# Binder design against a Bacillaceae BC1872 family protein

Target, a BC1872 family protein from Bacillaceae: MNIRKIECLIAENVFGWKTTYYQNIDIISAFTEDEEISIPDHFSPTSDITDSWKVIKELRYKGIYVTIDSMNCTVTAFVMKEDQTPPYNYRSTLATEQCESIEMNDLPLKICLVALKSLGVNVEGIVT

Starting minibinder: SLRELMATNVKDLSPEEKEEYKRAARDLYFELRDEGKPKQVDLIEKVMRYNAKYLGVNVDTFFN

Modelled complex:
Amino acid sequence: MNIRKIECLIAENVFGWKTTYYQNIDIISAFTEDEEISIPDHFSPTSDITDSWKVIKELRYKGIYVTIDSMNCTVTAFVMKEDQTPPYNYRSTLATEQCESIEMNDLPLKICLVALKSLGVNVEGIVT
Amino acid sequence: SLRELMATNVKDLSPEEKEEYKRAARDLYFELRDEGKPKQVDLIEKVMRYNAKYLGVNVDTFFN
């Protein structure tokens, strides 16, 4: 699994930041709203729950909602849709991820994967 | 700028260019610190740590 690529895709597709890899010093930088930062030092959404929560917040601004099911250890991204017939408002699931254990230690990573999938980003080549 | 410092391959610099690079990095470090930008200060420290052996600097004392 390519963690660096996942975090770059999150920065770019969720936050609209520009990321750059500087090969000579092996640093990935991201230009946020008004500052240059380092990935993963200043933004690590695949491992830091505070940073993965920022991903959830940003999805919400896009109208994409995330639920975490602690019983089934799943993460689900969905949108709300309207219909002219009952039920007039319903959830339309975009993506689901399963944590690997009941401890959910990979929850930050699964939040990132569900976020990318919900935005139509193909992650199959990255996770295999 | 910070991007220019990160993009520069210091291995290829002349001794004069290395001195200019070090001066620019030091000036930018204090500017960023005075502006209260700790993430960018950390980033420039990381850049200089990577480049230290090619520039002949001790990164632990360079910004003193």
């Amino acid at each position: 699994m390519n963690i660096r690529k996942i975090e770059c895709l999150i920065a770019e597709n969720v936050f609209g930041w520009k990321t750059t890899y500087y090969q000579n010093i092996d640093i990935i930088s991201a230009f946020t709203e008004d500052e240059e930062i380092s990935i993963p030092d200043h933004f690590s959404p695949t491992s830091d729950i505070t940073d993965s929560w920022k991903v959830i917040k940003e999805l919400r601004y896009k109208g994409i909602y995330v639920t975490i099911d602690s019983m089934n250890c799943t993460v689900t991204a969905f949108v709300m849709k309207e219909d002219q017939t009952p039920p007039y408002n319903y959830r339309s699931t975009l993506a689901t991820e399963q944590c690997e254990s009941i401890e959910m230690n990979d929850l930050p990573l699964k939040i990132c994967l569900v976020a990318l999938k919900s935005l139509g980003v193909n992650v199959e080549g990255i996770v295999t | 700028s910070l991007r220019e410092l990160m993009a520069t391959n210091v291995k290829d610099l002349s001794p004069e260019e290395k001195e200019e690079y070090k001066r620019a990095a030091r000036d930018l470090y204090f500017e960023l610190r005075d502006e209260g930008k700790p993430k960018q200060v950390d980033l420039i420290e990381k850049v200089m740590r990577y480049n230290a052996k090619y520039l002949g600097v001790n990164v632990d004392t360079f910004f003193n």

All structures and binding effects described here were predicted by computation, not measured.

## Helices 1 and 3 against the target's strands

The first mutant carried Leu43Phe in binder helix 3, where leucine packed against the target's Ile27, Glu36 and Ile37. In silico, it lowered affinity relative to the baseline (the best design so far, here the starting one) and was dropped. No reliable pose emerged, perhaps because a rigid ring fitted poorly against these strands.

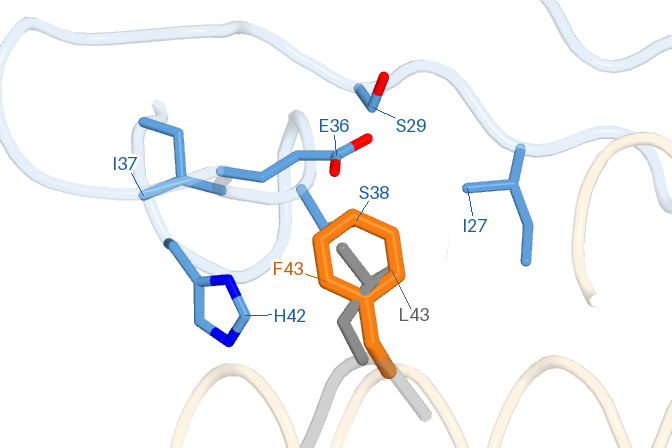
Leu43Phe near target Ile27, Glu36 and Ile37, with the old side chain gray, the new one orange and target residues blue. The close-ups each come from a single predicted structure, whose polar contacts are dashed; some don't hold up in repeat predictions, and the text doesn't count them.

Leu2His, Arg3Ile and Met6Ser altered helix 1. Leu2 grazed target Glu36, while Arg3 salt-bridged to it and lay against Phe31. Met6 covered the target's Tyr22, Ile25, Ser29 and Glu36. Predicted binding came out much weaker, and the baseline stayed. The binder could not be placed confidently; serine was probably too small to replace Met6, though no change was tested alone.

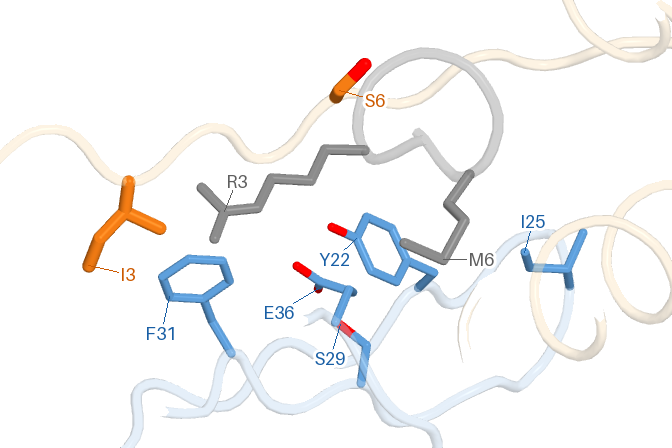
Met6Ser and Arg3Ile, overlaid on the earlier pose, near target Tyr22, Ile25, Phe31 and Glu36.

Arg3Met and Leu43Met replaced the same arginine and leucine, alongside Tyr54Asp at a helix 3 position without steady target contact. This mutant plausibly bound about as well in the model and was not kept. Met3 retained target Phe31 without the salt bridge, and Met43 exchanged target Ile27 for Ser38 and His42. Flexible methionine seemed easier to accommodate there than phenylalanine.

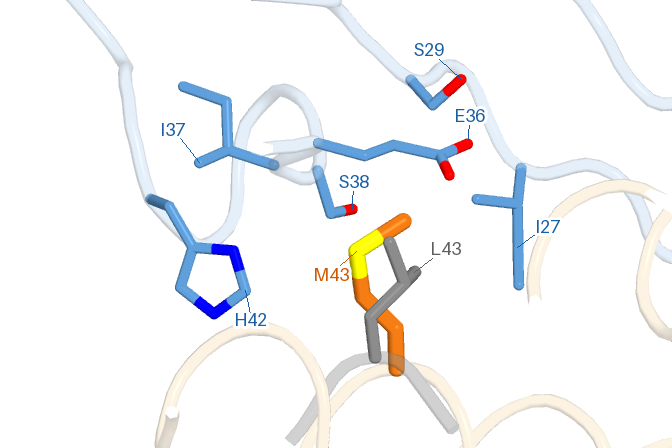
Leu43Met among target Ile27, Glu36, Ile37, Ser38 and His42.

Met6Thr, Thr8Gln and Gln40Asn came next. Met6 and the loop residue Thr8 made backbone hydrogen bonds with target Asn24, and Gln40 in helix 3 bonded to the target's Glu36 backbone. Modeling suggested much looser binding, so the baseline stood. The pose was uncertain, and shortening residue 6 or 40 may have left partners out of reach.

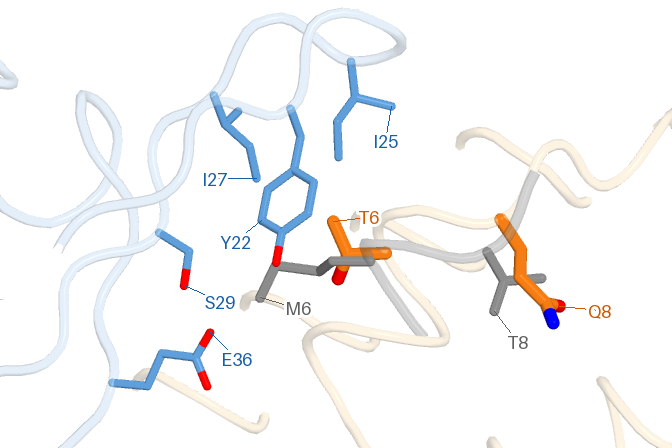
Met6Thr and Thr8Gln near target Tyr22, Ile25 and Glu36.

Leu2Ile, Gln40Arg and Tyr50Arg involved the light touch on target Glu36, the bond to its backbone, and helix 3 packing on target Ile25 and Asp26, respectively. The predicted effect was neutral, and none was retained. Arg40 bonded to the target's Asp34 backbone. Arg50 bonded to the backbone of target Ile25 and Asp26 and packed on Ile25 and Ile27, its long chain perhaps substituting for the ring.

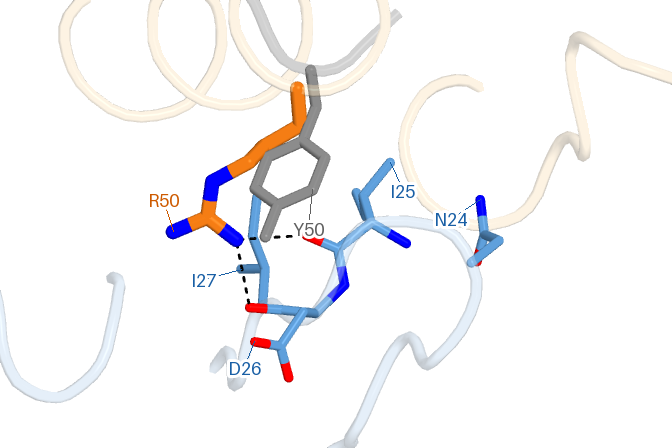
Tyr50Arg beside target Asn24, Ile25, Asp26 and Ile27.

Arg3Met was then tried alone, at the contact with target Phe31 and Glu36. In silico, affinity was essentially unaltered, as was the baseline. Methionine still packed on Phe31, so the salt bridge appeared dispensable.

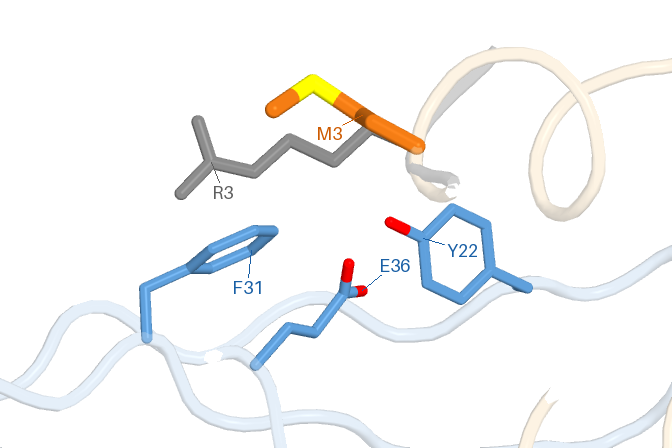
Arg3Met near target Tyr22, Phe31 and Glu36.

Gln40Asn, Leu43Tyr and Tyr50Trp spanned helix 3, whose old residues ran along the target from Glu36 and Ile37 to Ile25. Computed binding came out far weaker, and the mutant was discarded. It had no dependable pose, consistent with a ring being unwelcome at 43, although the other changes could have contributed.

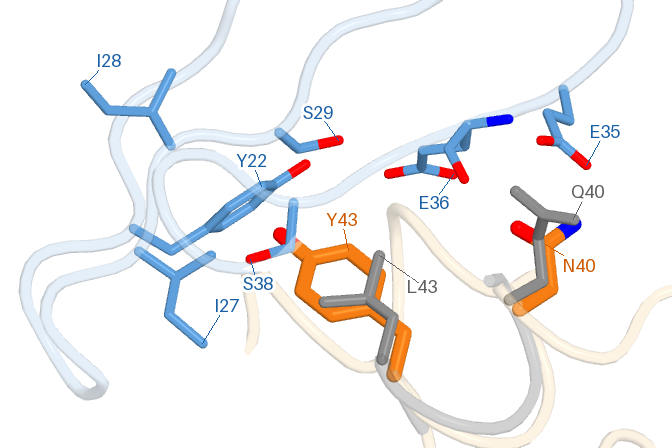
Leu43Tyr and Gln40Asn near target Ile27, Glu35, Glu36 and Ser38.

Leu2Phe came with Ala7Ser and Lys46Arg. Leu2 brushed target Glu36, the loop's Ala7 rested on target Tyr22, and Lys46 in helix 3 lay on target Ile27 and paired with Asp41. The mutant was expected to bind worse and was set aside. Arg46 kept both contacts and added a bond to target Ser38, but Ser7 only skimmed Tyr22. Lost salt bridges from binder Arg3 and Lys39 may have outweighed the gains.

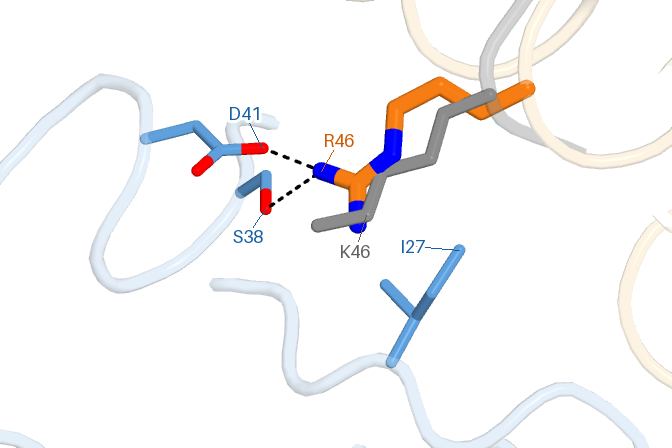
Lys46Arg beside target Ile27, Ser38 and Asp41.

Arg3Met and Leu43Met returned at their sites by target Phe31 and Ile37, now with Val47Ala in helix 3, where valine packed on target Ile25. The modeled complex suggested tighter binding, and this became the baseline. Met43 again reached target Ser38 and His42, while Ala47 only brushed Ile25 and Ile27. Since the methionines had been neutral alongside Tyr54Asp, the smaller residue 47 may have helped them settle.

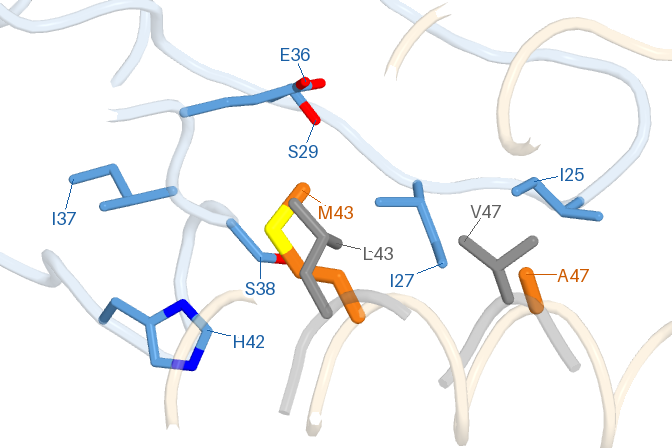
Leu43Met and Val47Ala near target Ile25, Ile27, Ile37 and His42.

## Helix 3 and the loop after helix 1

Leu2Met, Ala47Val and Tyr50Glu followed. Leu2 now packed on target Glu36, Ala47 sat lightly by target Ile25, and Tyr50 covered target Asn24 and Ile25. The prediction was strongly unfavorable, and the baseline held. Val47 and Glu50 both packed on Ile25, but the Asn24 packing disappeared. Unlike arginine earlier, glutamate brought negative charge near target Asp26, a possible source of repulsion.

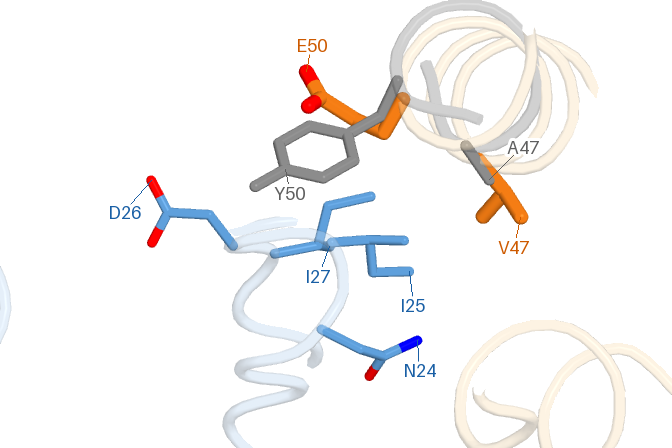
Tyr50Glu and Ala47Val near target Asn24, Ile25, Asp26 and Ile27.

Gln40Met replaced a residue that hydrogen-bonded to target Glu35 and the Glu36 backbone. In silico, it lowered affinity and was not adopted. Methionine packed on Glu35 but could not reproduce those bonds, and binder Lys39 lost its salt bridge to Glu35; these polar losses were the likely cost.

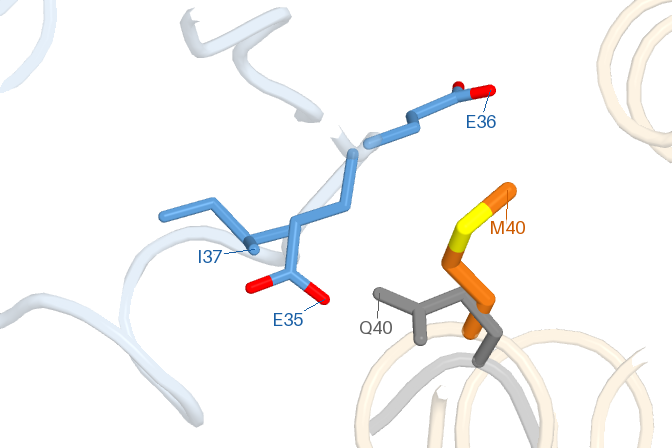
Gln40Met beside target Glu35, Glu36 and Ile37.

Ala7Met enlarged the loop residue resting on target Tyr22. Predicted binding came out weaker, so alanine stayed. Met7 still packed on Tyr22 and found no new partner, while binder Met43 lost target His42. The extra bulk may have nudged the binder aside.

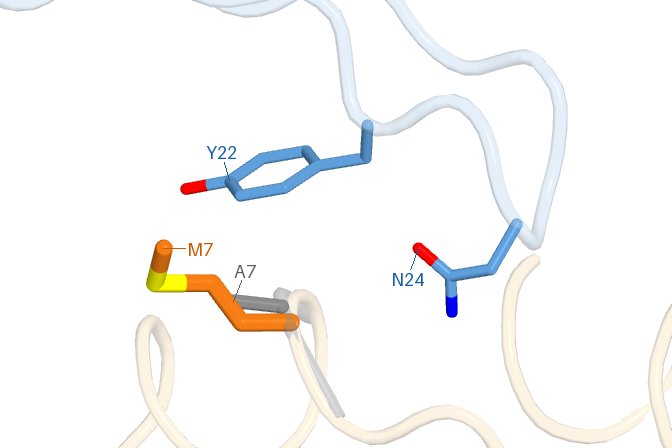
Ala7Met near target Tyr22 and Asn24.

Ala7Gln, Gln40Met and Met43Lys combined changes at the target Tyr22 contact, the Glu35 bond and the packing on Glu36, Ile37, Ser38 and His42. The mutant was expected to bind much worse and was abandoned. Its placement was unreliable. Burying lysine's charge could have been costly, but Gln40Met had already been unfavorable alone.

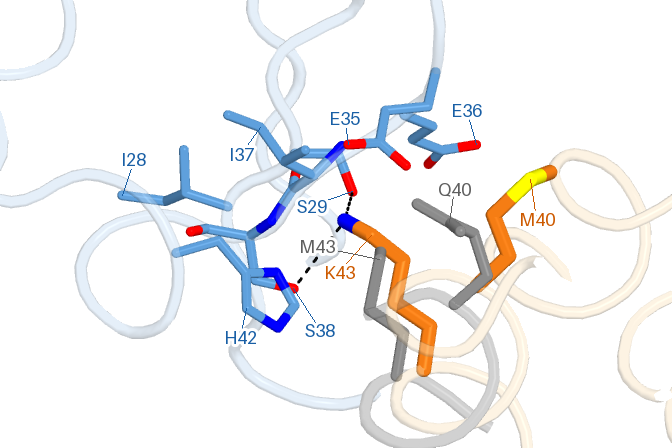
Met43Lys and Gln40Met near target Glu35, Glu36, Ile37 and His42.

Met6Leu, Asp27Glu and Met43Tyr touched all three binder helices. Met6 lay on target Tyr22, Ile25 and Ile27, binder Asp27 had no steady target partner, and Met43 filled the site by target Ile37. Modeling suggested far looser binding, leaving the baseline in place. As with every ring tried at 43, no convincing pose formed, though branched Leu6 may also have fitted badly.

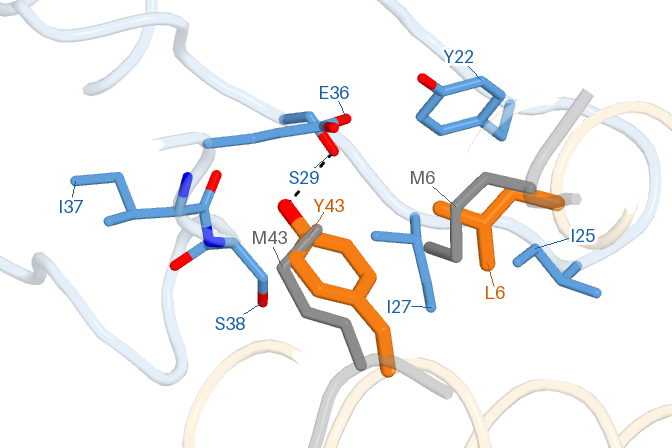
Met43Tyr and Met6Leu near target Tyr22, Ile25, Ile27 and Ile37.

Leu2Tyr, Asn9Ser and Ala47Val altered the packing on target Glu36, a faint loop contact with target Asn24, and the light touch on target Ile25 and Ile27. The predicted effect was highly unfavorable, and all were dropped. Without a trustworthy pose the cause stayed unclear, although both mutants restoring Val47 had fared badly.

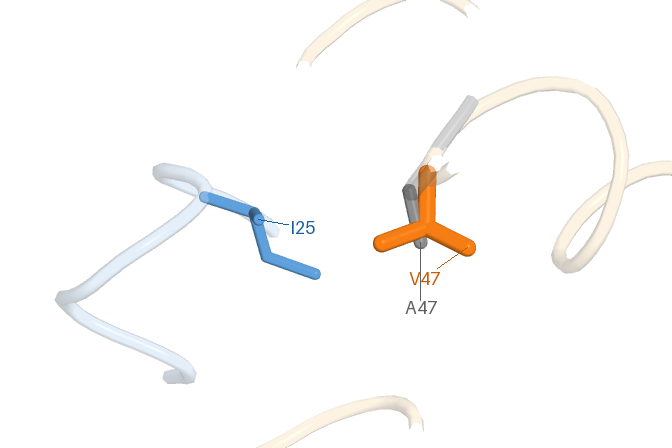
Ala47Val beside target Ile25.

## The amino terminus and both ends of helix 3

Met3Arg restored the original residue where methionine packed on target Phe31. In silico, affinity fell, so Met3 remained. Arginine touched Phe31 without regaining its salt bridge, and binder Leu2 and Met43 lost target Glu36 and His42, respectively. In this background, the charge apparently went unrewarded.

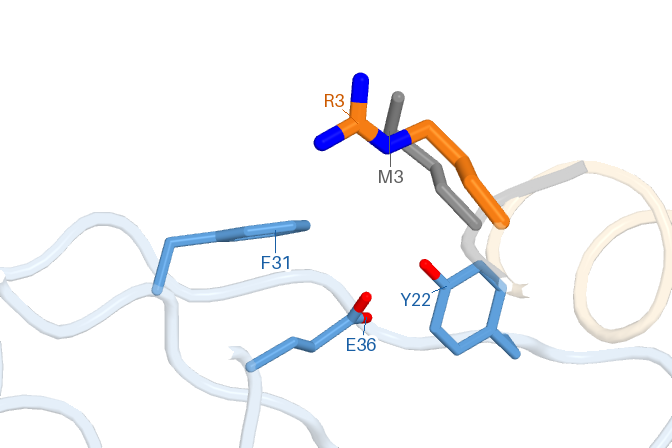
Met3Arg near target Tyr22, Phe31 and Glu36.

Leu2Arg, Gln40Met and Ile44Val were made together. Leu2 packed on target Glu36, Gln40 bonded to target Glu35 and Glu36, and Ile44 in helix 3 had no steady target contact. Computed binding came out stronger, giving a new baseline. Met40 packed on Glu36, while Arg2 and Val44 made no lasting target contact. Helix 1 seemed to shift: binder Ser1 bonded to target Tyr22 and Glu36 and took over Phe31 from Met3, and Met6 released target Tyr22 and Asn24. Because Gln40Met alone had been unfavorable, the gain probably depended on one or both companion changes.

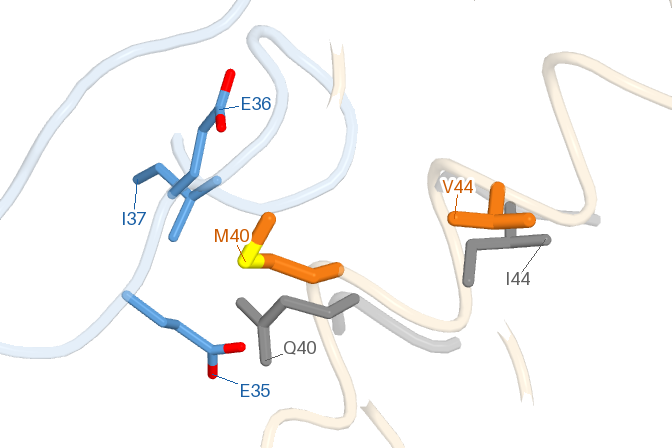
Gln40Met and Ile44Val near target Glu35, Glu36 and Ile37.

Tyr54Asp was tried alone, at a position still lacking steady target contact. The mutant was expected to bind better and became the baseline. Aspartate made no steady contact either, so the contacts did not explain the gain.

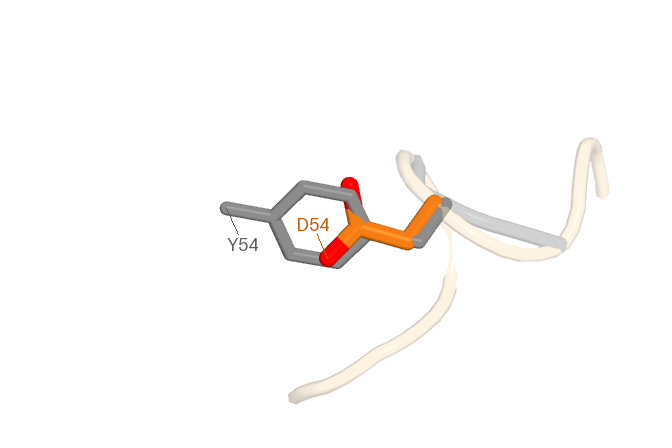
Tyr54Asp, with no target residue close enough to draw.

Met3Arg was revisited, with methionine now packing on target Tyr22 and Glu36. Modeling suggested much looser binding, and Met3 was kept. No credible pose remained, perhaps because the rearranged site could not accommodate a bulky charged group.

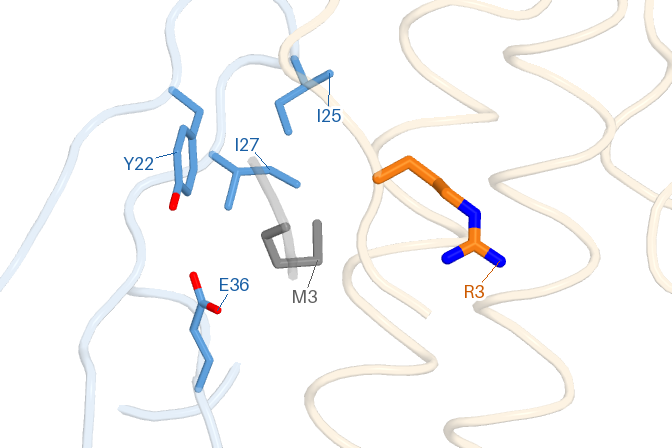
Met3Arg, overlaid on the earlier pose, near target Tyr22, Ile25, Ile27 and Glu36.

## The whole interface

The best design carried Leu2Arg, Arg3Met, Gln40Met, Leu43Met, Ile44Val, Val47Ala and Tyr54Asp. It had a confidently modeled interface and was predicted to bind far better than the start.

Final sequence: SRMELMATNVKDLSPEEKEEYKRAARDLYFELRDEGKPKMVDMVEKAMRYNAKDLGVNVDTFFN

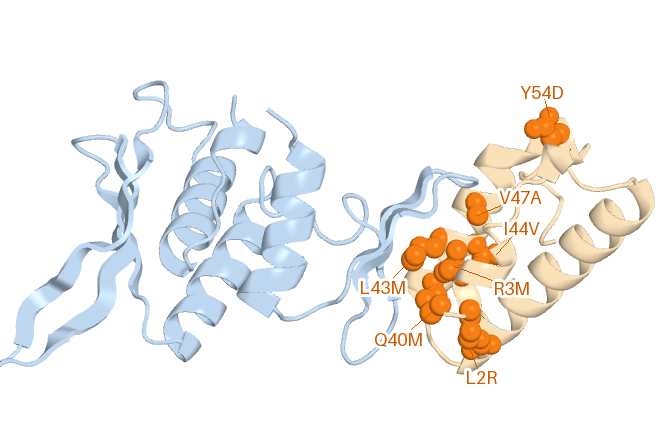
The final complex, with the target pale blue, the binder pale orange and side chains that differ from the start as orange spheres.

The predictions favored flexible, nonpolar packing at the center: binder Met43 across target Ile27, Ser29 and Glu36 to Ser38, with Ala47 and Tyr50 over target Ile25. Near the amino terminus, they favored binder Met3 and a small Ala7 against target Tyr22, with Ser1 bonding to Tyr22 and Glu36. Polar contacts lined the edges, with binder Lys46 pairing with target Asp41, binder Asp42 with target His42, and binder Ala7 and Asn51 with target Asn24. Met40 was favored only in combination, and Asp54 helped without a steady contact.

The predictions disfavored Phe43, Met7 and, once the interface had changed, Arg3. Less certainly, since they appeared only in combinations, they also argued against tyrosine or lysine at 43, glutamate at 50, restoring Val47 and replacing Met6.